Target, a bacterial DUF4325 domain-containing protein: MHIRFSTLGKHLSTRRDGAVMREKIARGIEEKQWIELDFDGVEVISNSFADECFAKLMFDYDLPTVKSSTTFKNASPFIKAVIANSFKERLHTMHMA

Starting nanobody (VHH): QVQLVESGGGLVQAGGSLRLSCAASGFTLGDTTEHWYRQAPGKEREWVAAIFSSWDSTHYADSVKGRFTISRDNAKNTVYLQMNSLKPEDTAVYYCNVARPSSSGRLEDYWGQGTQVTVSA

Structure prediction before any mutation:
Amino acid sequence: MHIRFSTLGKHLSTRRDGAVMREKIARGIEEKQWIELDFDGVEVISNSFADECFAKLMFDYDLPTVKSSTTFKNASPFIKAVIANSFKERLHTMHMA
Amino acid sequence: QVQLVESGGGLVQAGGSLRLSCAASGFTLGDTTEHWYRQAPGKEREWVAAIFSSWDSTHYADSVKGRFTISRDNAKNTVYLQMNSLKPEDTAVYYCNVARPSSSGRLEDYWGQGTQVTVSA
């Protein structure tokens, strides 16, 4: 499974688009697909998109499961950092209730 | 053909150290994910550690955190598990696992044959 985030444009910014892409990732995990997360042509990812698309996967999957099913393609250190921080922030919130 | 061969197991006294190796052949350790599992006699196989290279991250089971370190040497196409401060409860057969895509894009798990680690009191 190859997910091209640039189909949403250069800026990944809305929760609506994040939720649509999260559902694709979740389907790939359920089907035991290797999921290539391709950010070629993407310049910016917002905290809201990262939380909605990636961090909310933890409602159904543990973080090692998400990481074992997915690989980054063409992701800048900035994009990876925003995504990683979204998991950290959501884990902190989940533990603080 | 894909092969994983573990080595480096043995008998060691509690508090000692061992380094396990998992040599991969038939594919390159690249965008794959690599895991160590262990199975003690009469118990189910349990997860120990993982390295997720594209995520720049490693993860450990709570029982080994701070004592074990997973690493990868791309030049040798090999994954390591450095085990320090070993305890008798670490006694198990240790297995290397790699998840990689098949031609259909489904994930396939490949397992090594295992290497025995025995920690005496």

The site combined helical target residues (L63, P64, K67, S68, K80, I83, F87), strand residues (E36, L37, T70 to K73) and a loop carrying K32, Q33 and W34. Numbering runs sequentially along each chain, with no antibody scheme. All structures and outcomes here came from computation, not measurement, and real binding may differ.

At the start, the binder's CDR2 set F52 against target P64, K67 and S68, and W55 against target K67, F72, I83 and F87, with polar contacts from its S54, D56, S57 and H59. In CDR1, binder D31 paired with target K73, while CDR3 ran alongside target E31 to W34.

## Design 1: T33S + P101R + R106Q

Against the target, the T33S + P101R + R106Q variant was predicted to perform far worse than the starting design. Binder T33 in CDR1 had rested on target W34 and S68. In CDR3, P101 had also leaned on that tryptophan, and R106 had hydrogen-bonded to the target's E31 backbone. The variant had no reliable pose. Disturbing the cover around target W34 may have hurt, but no single replacement could be blamed.

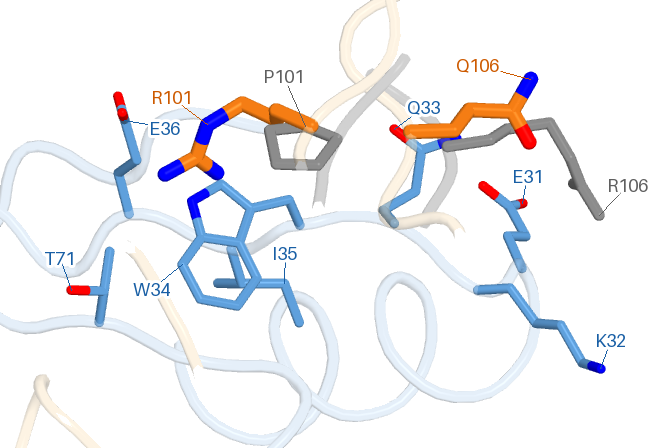
R106Q and P101R laid onto the earlier pose near target E31, W34 and E36, with old side chains gray, new ones orange and target residues blue. The close-ups each come from a single predicted structure, whose polar contacts are dashed; the discussion ignores those that don't recur across predictions.

## Design 2: T33N + A99V + R106L

The predicted change in binding for T33N + A99V + R106L was an increase over the starting design. Binder N33 traded threonine's packing for hydrogen bonds to the backbone of target K67 and S68, a job that suits an amide. In CDR3, V99 grazed target W34 and S68, where alanine had made no consistent contact. Binder L106 gave up arginine's bond to target E31 and lay against target Q33. Their separate contributions were unresolved, and all three were carried forward.

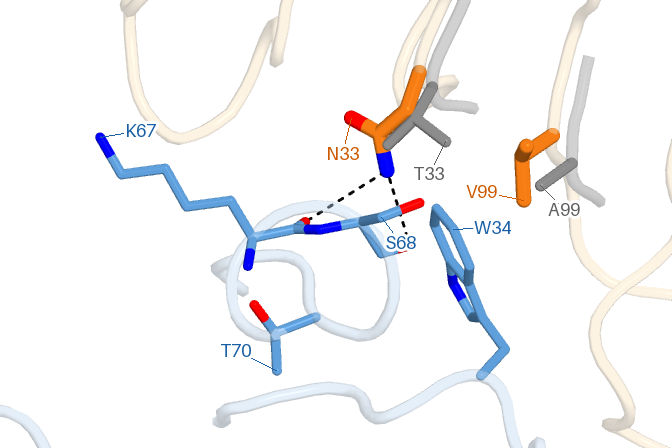
T33N and A99V with target W34, K67, S68 and T70.

## Design 3: S54D

Predicted binding strength for S54D seemed far lower than for the best design so far. Binder S54 in CDR2 had nestled against target T71 and F72, hydrogen-bonding to T71 and the F72 backbone, while its own backbone bonded to target K80. With aspartate, no dependable pose emerged. A larger, charged group probably fitted poorly where a small hydroxyl had served.

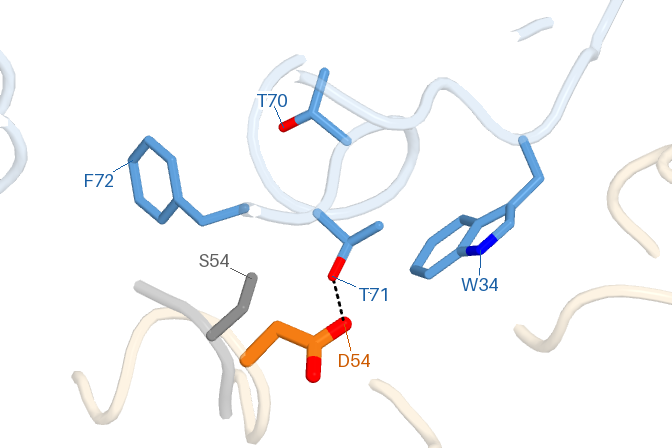
S54D with target T70, T71 and F72.

## Design 4: S57T

The S57T variant was predicted to perform worse than the best design so far. Threonine kept the hydrogen bond from this CDR2 position to target K67, but binder N33 lost its bond to that lysine's backbone. The added methyl may have nudged the local fit, though the contacts did not establish a cause.

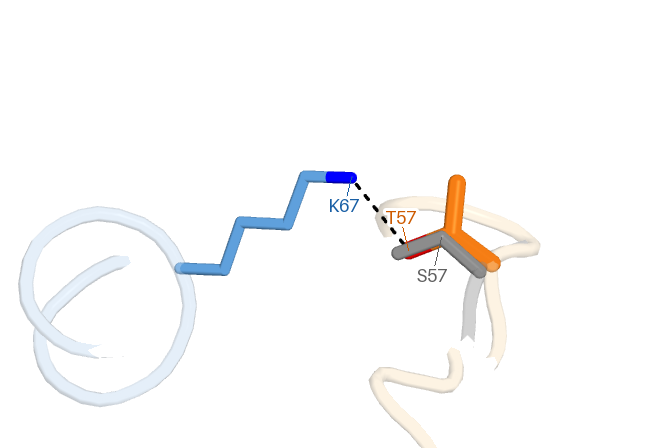
S57T beside target K67.

## Design 5: S57Q

For S57Q, computed binding decreased relative to the best design so far. Glutamine, like serine, hydrogen-bonded to target K67, so the contacts did not explain the drop. Since both a branched and a longer side chain fell short, the position appeared to prefer serine's small size.

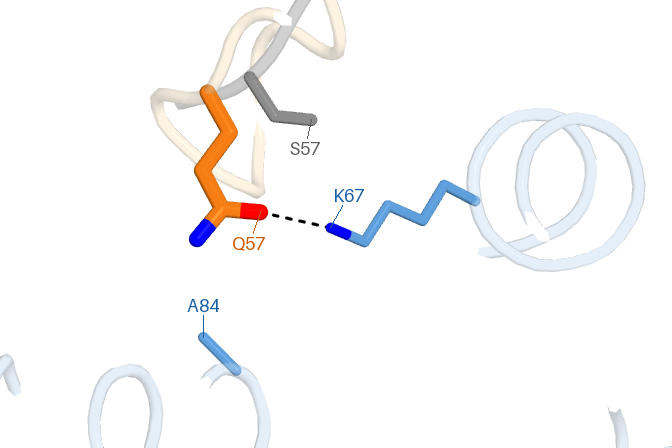
S57Q with target K67 and A84.

## Design 6: P101K

Modelled binding strength for P101K appeared higher than for the best design so far. Lysine preserved proline's contact with target W34 and added a salt bridge to target E36. Its hydrocarbon stem can lie along an aromatic ring while its charged tip reaches an acid, which plausibly explained the gain.

Elsewhere, binder W55 gained a hydrogen bond to the target's T70 backbone. Bonds from binder N33 to the target's K67 backbone and from binder S54 to target T71 were lost. P101K was kept.

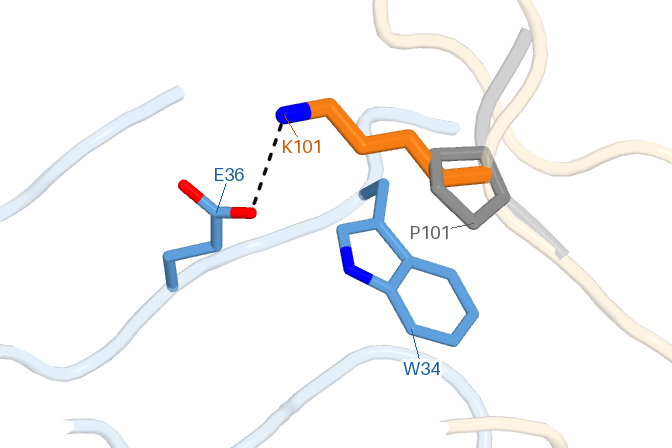
P101K with target W34 and E36.

## Design 7: F52L

Against the target, F52L was expected to fare far worse than the best design so far. The ring of binder F52 in CDR2 had spanned target P64, K67 and S68, and the leucine variant could not be placed with confidence. Leucine is also hydrophobic, but it lacks the broad, flat face that this helical surface seemed to need.

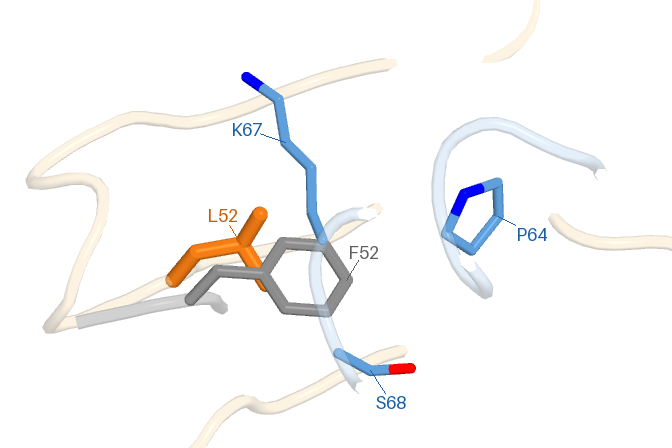
F52L with target P64, K67 and S68.

## Design 8: S54N

The predicted effect of S54N was a large decrease in binding from the best design so far. Asparagine still touched target T71, but the hydrogen bonds to the target's F72 backbone and to target K80 disappeared. The pose shifted, and binder D56 lost its salt bridge to target K80. Because a neutral amide fared badly just as aspartate had, size seemed a likelier shared problem than charge.

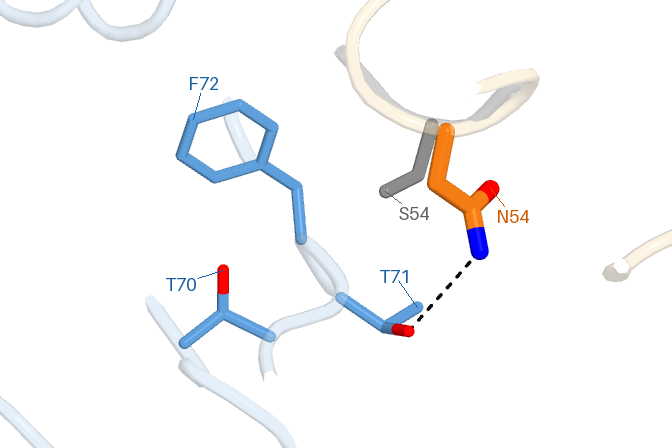
S54N with target T70, T71 and F72.

## Design 9: K101W

Computed binding strength for K101W seemed far below that of the best design so far. Binder K101 had lain on target W34 and paired with target E36, whereas the tryptophan variant yielded no trustworthy pose. An indole cannot form that salt bridge, and its rigid bulk may also have crowded CDR3 against the target.

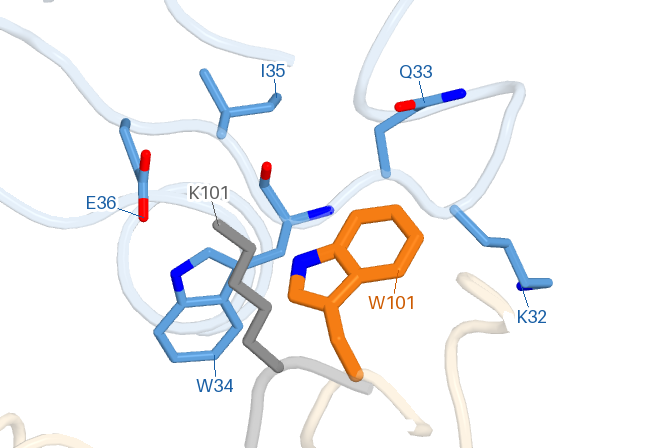
K101W laid onto the earlier pose near target Q33, W34 and E36.

## Design 10: V99S + L106P + L107I

The V99S + L106P + L107I variant was predicted to perform far worse than the best design so far. In CDR3, S99 only brushed target W34, and P106 skimmed target K32 and Q33, where leucine had sat firmly on Q33. Binder I107 kept the backbone-to-backbone hydrogen bond with target K32 and the packing on target K32 to W34, but no longer reached target S69.

Binder S54 regained its bond to target T71. However, binder H35 lost a hydrogen bond to target S68, and framework W47 left target P64. The interface apparently loosened beyond CDR3, though the responsible replacement was not isolated.

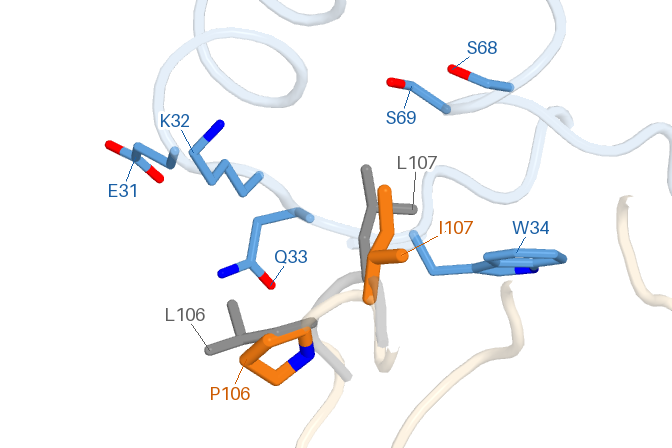
L107I and L106P with target K32, Q33, W34 and S69.

## Design 11: L107A

For L107A, the predicted change in binding was an increase over the best design so far. Alanine retained the backbone hydrogen bond with target K32 and contact with target W34 and S69, while shedding leucine's packing on target K32 and Q33.

Binder N33 gained bonds to the backbone of target K67 and T70, and binder S54 bonded to target T71 again. Binder W55 lost its bond to the target's T70 backbone and its contact with target I83. The smaller side chain may have let the other loops settle more favorably. L107A was carried forward.

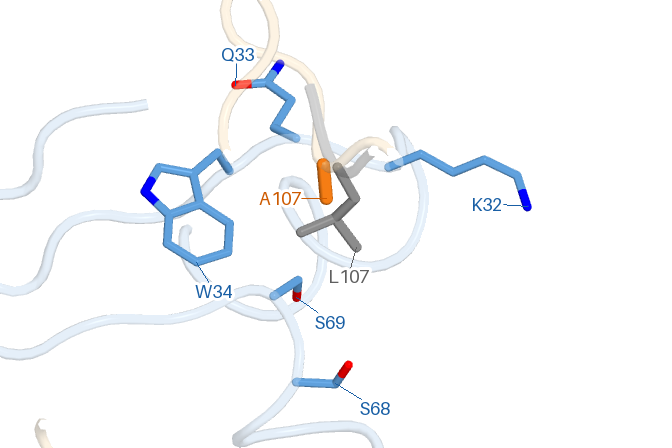
L107A with target K32, Q33, W34 and S69.

## Design 12: F52L with A107 present

Predicted binding strength for F52L, now on the A107 background, seemed far lower than for the best design so far. This time a pose was obtained, in which leucine touched target K67 but missed P64 and S68. Binder H35 picked up target P64, and binder W55 regained target I83 and the T70 backbone bond. Yet W55 left target L37, and binder S57 lost its bond to target K67. The rearrangement apparently could not make up for the missing ring.

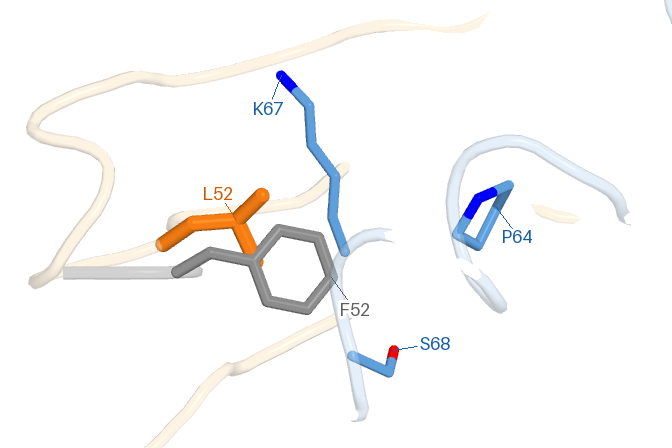
F52L with target P64, K67 and S68.

## Design 13: T32S

Against the target, T32S was expected to perform on par with the best design so far. Either residue at this CDR1 position made only glancing contact with target W34, so the methyl seemed to matter little. Binder V99 lost its packing on that tryptophan without an evident penalty. T32 was retained.

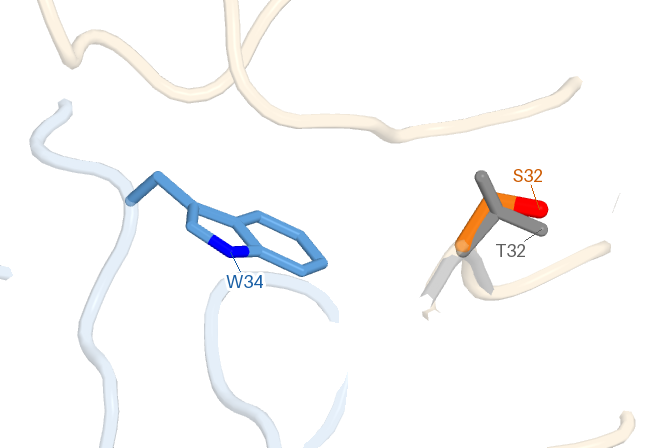
T32S beside target W34.

## Design 14: W55R

Computed binding for W55R fell sharply from the best design so far. Binder W55 in CDR2 had fitted among target L37, K67, F72 and F87 and hydrogen-bonded to target T70. No reliable pose was found with arginine. It can donate hydrogen bonds too, but it probably brought an unwelcome charge into a largely hydrophobic pocket bordered by a lysine.

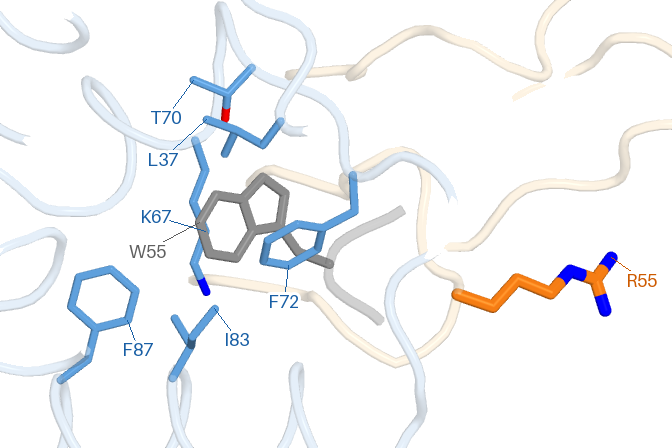
W55R laid onto the earlier pose among target L37, K67, T70, F72, I83 and F87.

## Design 15: K101T

Modelled binding strength for K101T appeared far lower than for the best design so far, and its pose was uncertain. Threonine lacks the reach and charge with which lysine had spanned target W34 and E36. Proline had held a pose without that salt bridge, however, so threonine may also have suited the loop's shape or the packing on target W34 poorly.

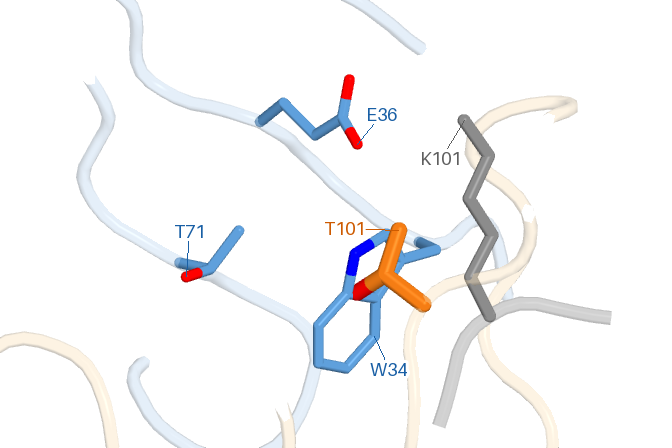
K101T laid onto the earlier pose near target W34, E36 and T71.

## Design 16: V99R + K101R + A107L

The V99R + K101R + A107L variant was predicted to perform far worse than the best design so far. Binder R99 touched target S68, whereas valine had contacted target W34. Binder R101 stayed on that tryptophan but, despite its charge, made no salt bridge to target E36. Binder L107 had the same partners as alanine.

Binder H35 lost its bond to target S68, and binder W55 exchanged target L37 for I83. A107L reversed an earlier predicted gain and probably contributed, but the share of each arginine remained unknown.

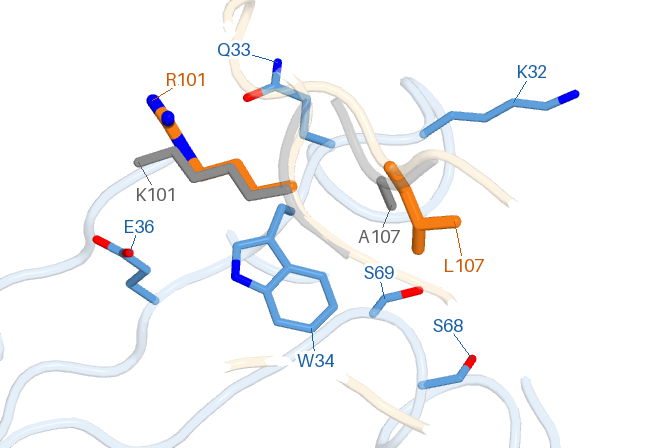
A107L and K101R with target K32, W34, E36 and S69.

## Design 17: F52D

The predicted change in binding for F52D was a large decrease from the best design so far. Aspartate touched target K67 and formed a salt bridge with it, but abandoned target P64 and S68. Binder H35 packed against all of these while losing its hydrogen bond to target S68, and binder S54 lost its packing on target T71 and F72. As with leucine, engaging the lysine alone seemed a poor substitute for covering the helix.

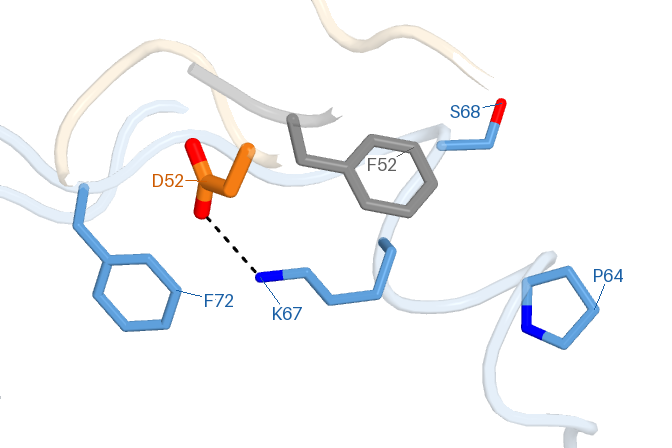
F52D with target P64, K67, S68 and F72.

## The final design

The best design overall was design 11, carrying T33N + A99V + P101K + R106L + L107A. It was predicted to bind far better than the starting nanobody, with a confidently modelled interface.

Final sequence: QVQLVESGGGLVQAGGSLRLSCAASGFTLGDTNEHWYRQAPGKEREWVAAIFSSWDSTHYADSVKGRFTISRDNAKNTVYLQMNSLKPEDTAVYYCNVVRKSSSGLAEDYWGQGTQVTVSA

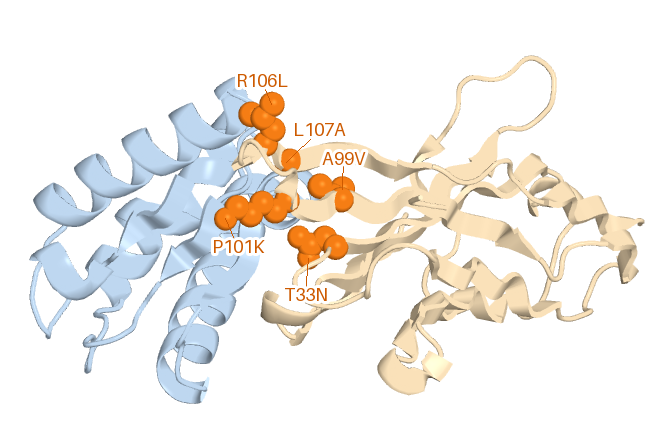
The whole final complex, with the target pale blue, the binder pale orange and side chains that differ from the start as orange spheres.

## What this target wants

The predictions favored leaving CDR2 intact, with a flat aromatic F52 across target P64, K67 and S68, and W55 in the pocket formed by target L37, K67, F72 and F87. Small serines suited binder position 54, against the target's T71 and F72, and position 57, beside target K67. Binder D31 and D56 paired with target K73 and K80, while binder H35, W47 and H59 supported the helical contact, although none of these was varied.

In CDR3, the predictions favored lysine at 101, lying on target W34 and reaching target E36, and a small alanine at 107. Backbone hydrogen bonds from binder G105 and A107 held the target loop at W34 and K32. The binder's backbone-bonding N33 and hydrophobic V99 and L106 were favored as a group.

The predictions argued against removing the ring at binder position 52, enlarging 54 or 57, putting arginine at 55, or using tryptophan or threonine at 101. A new salt bridge was favored where it preserved the existing packing, as at 101, but did not compensate for lost packing at 52.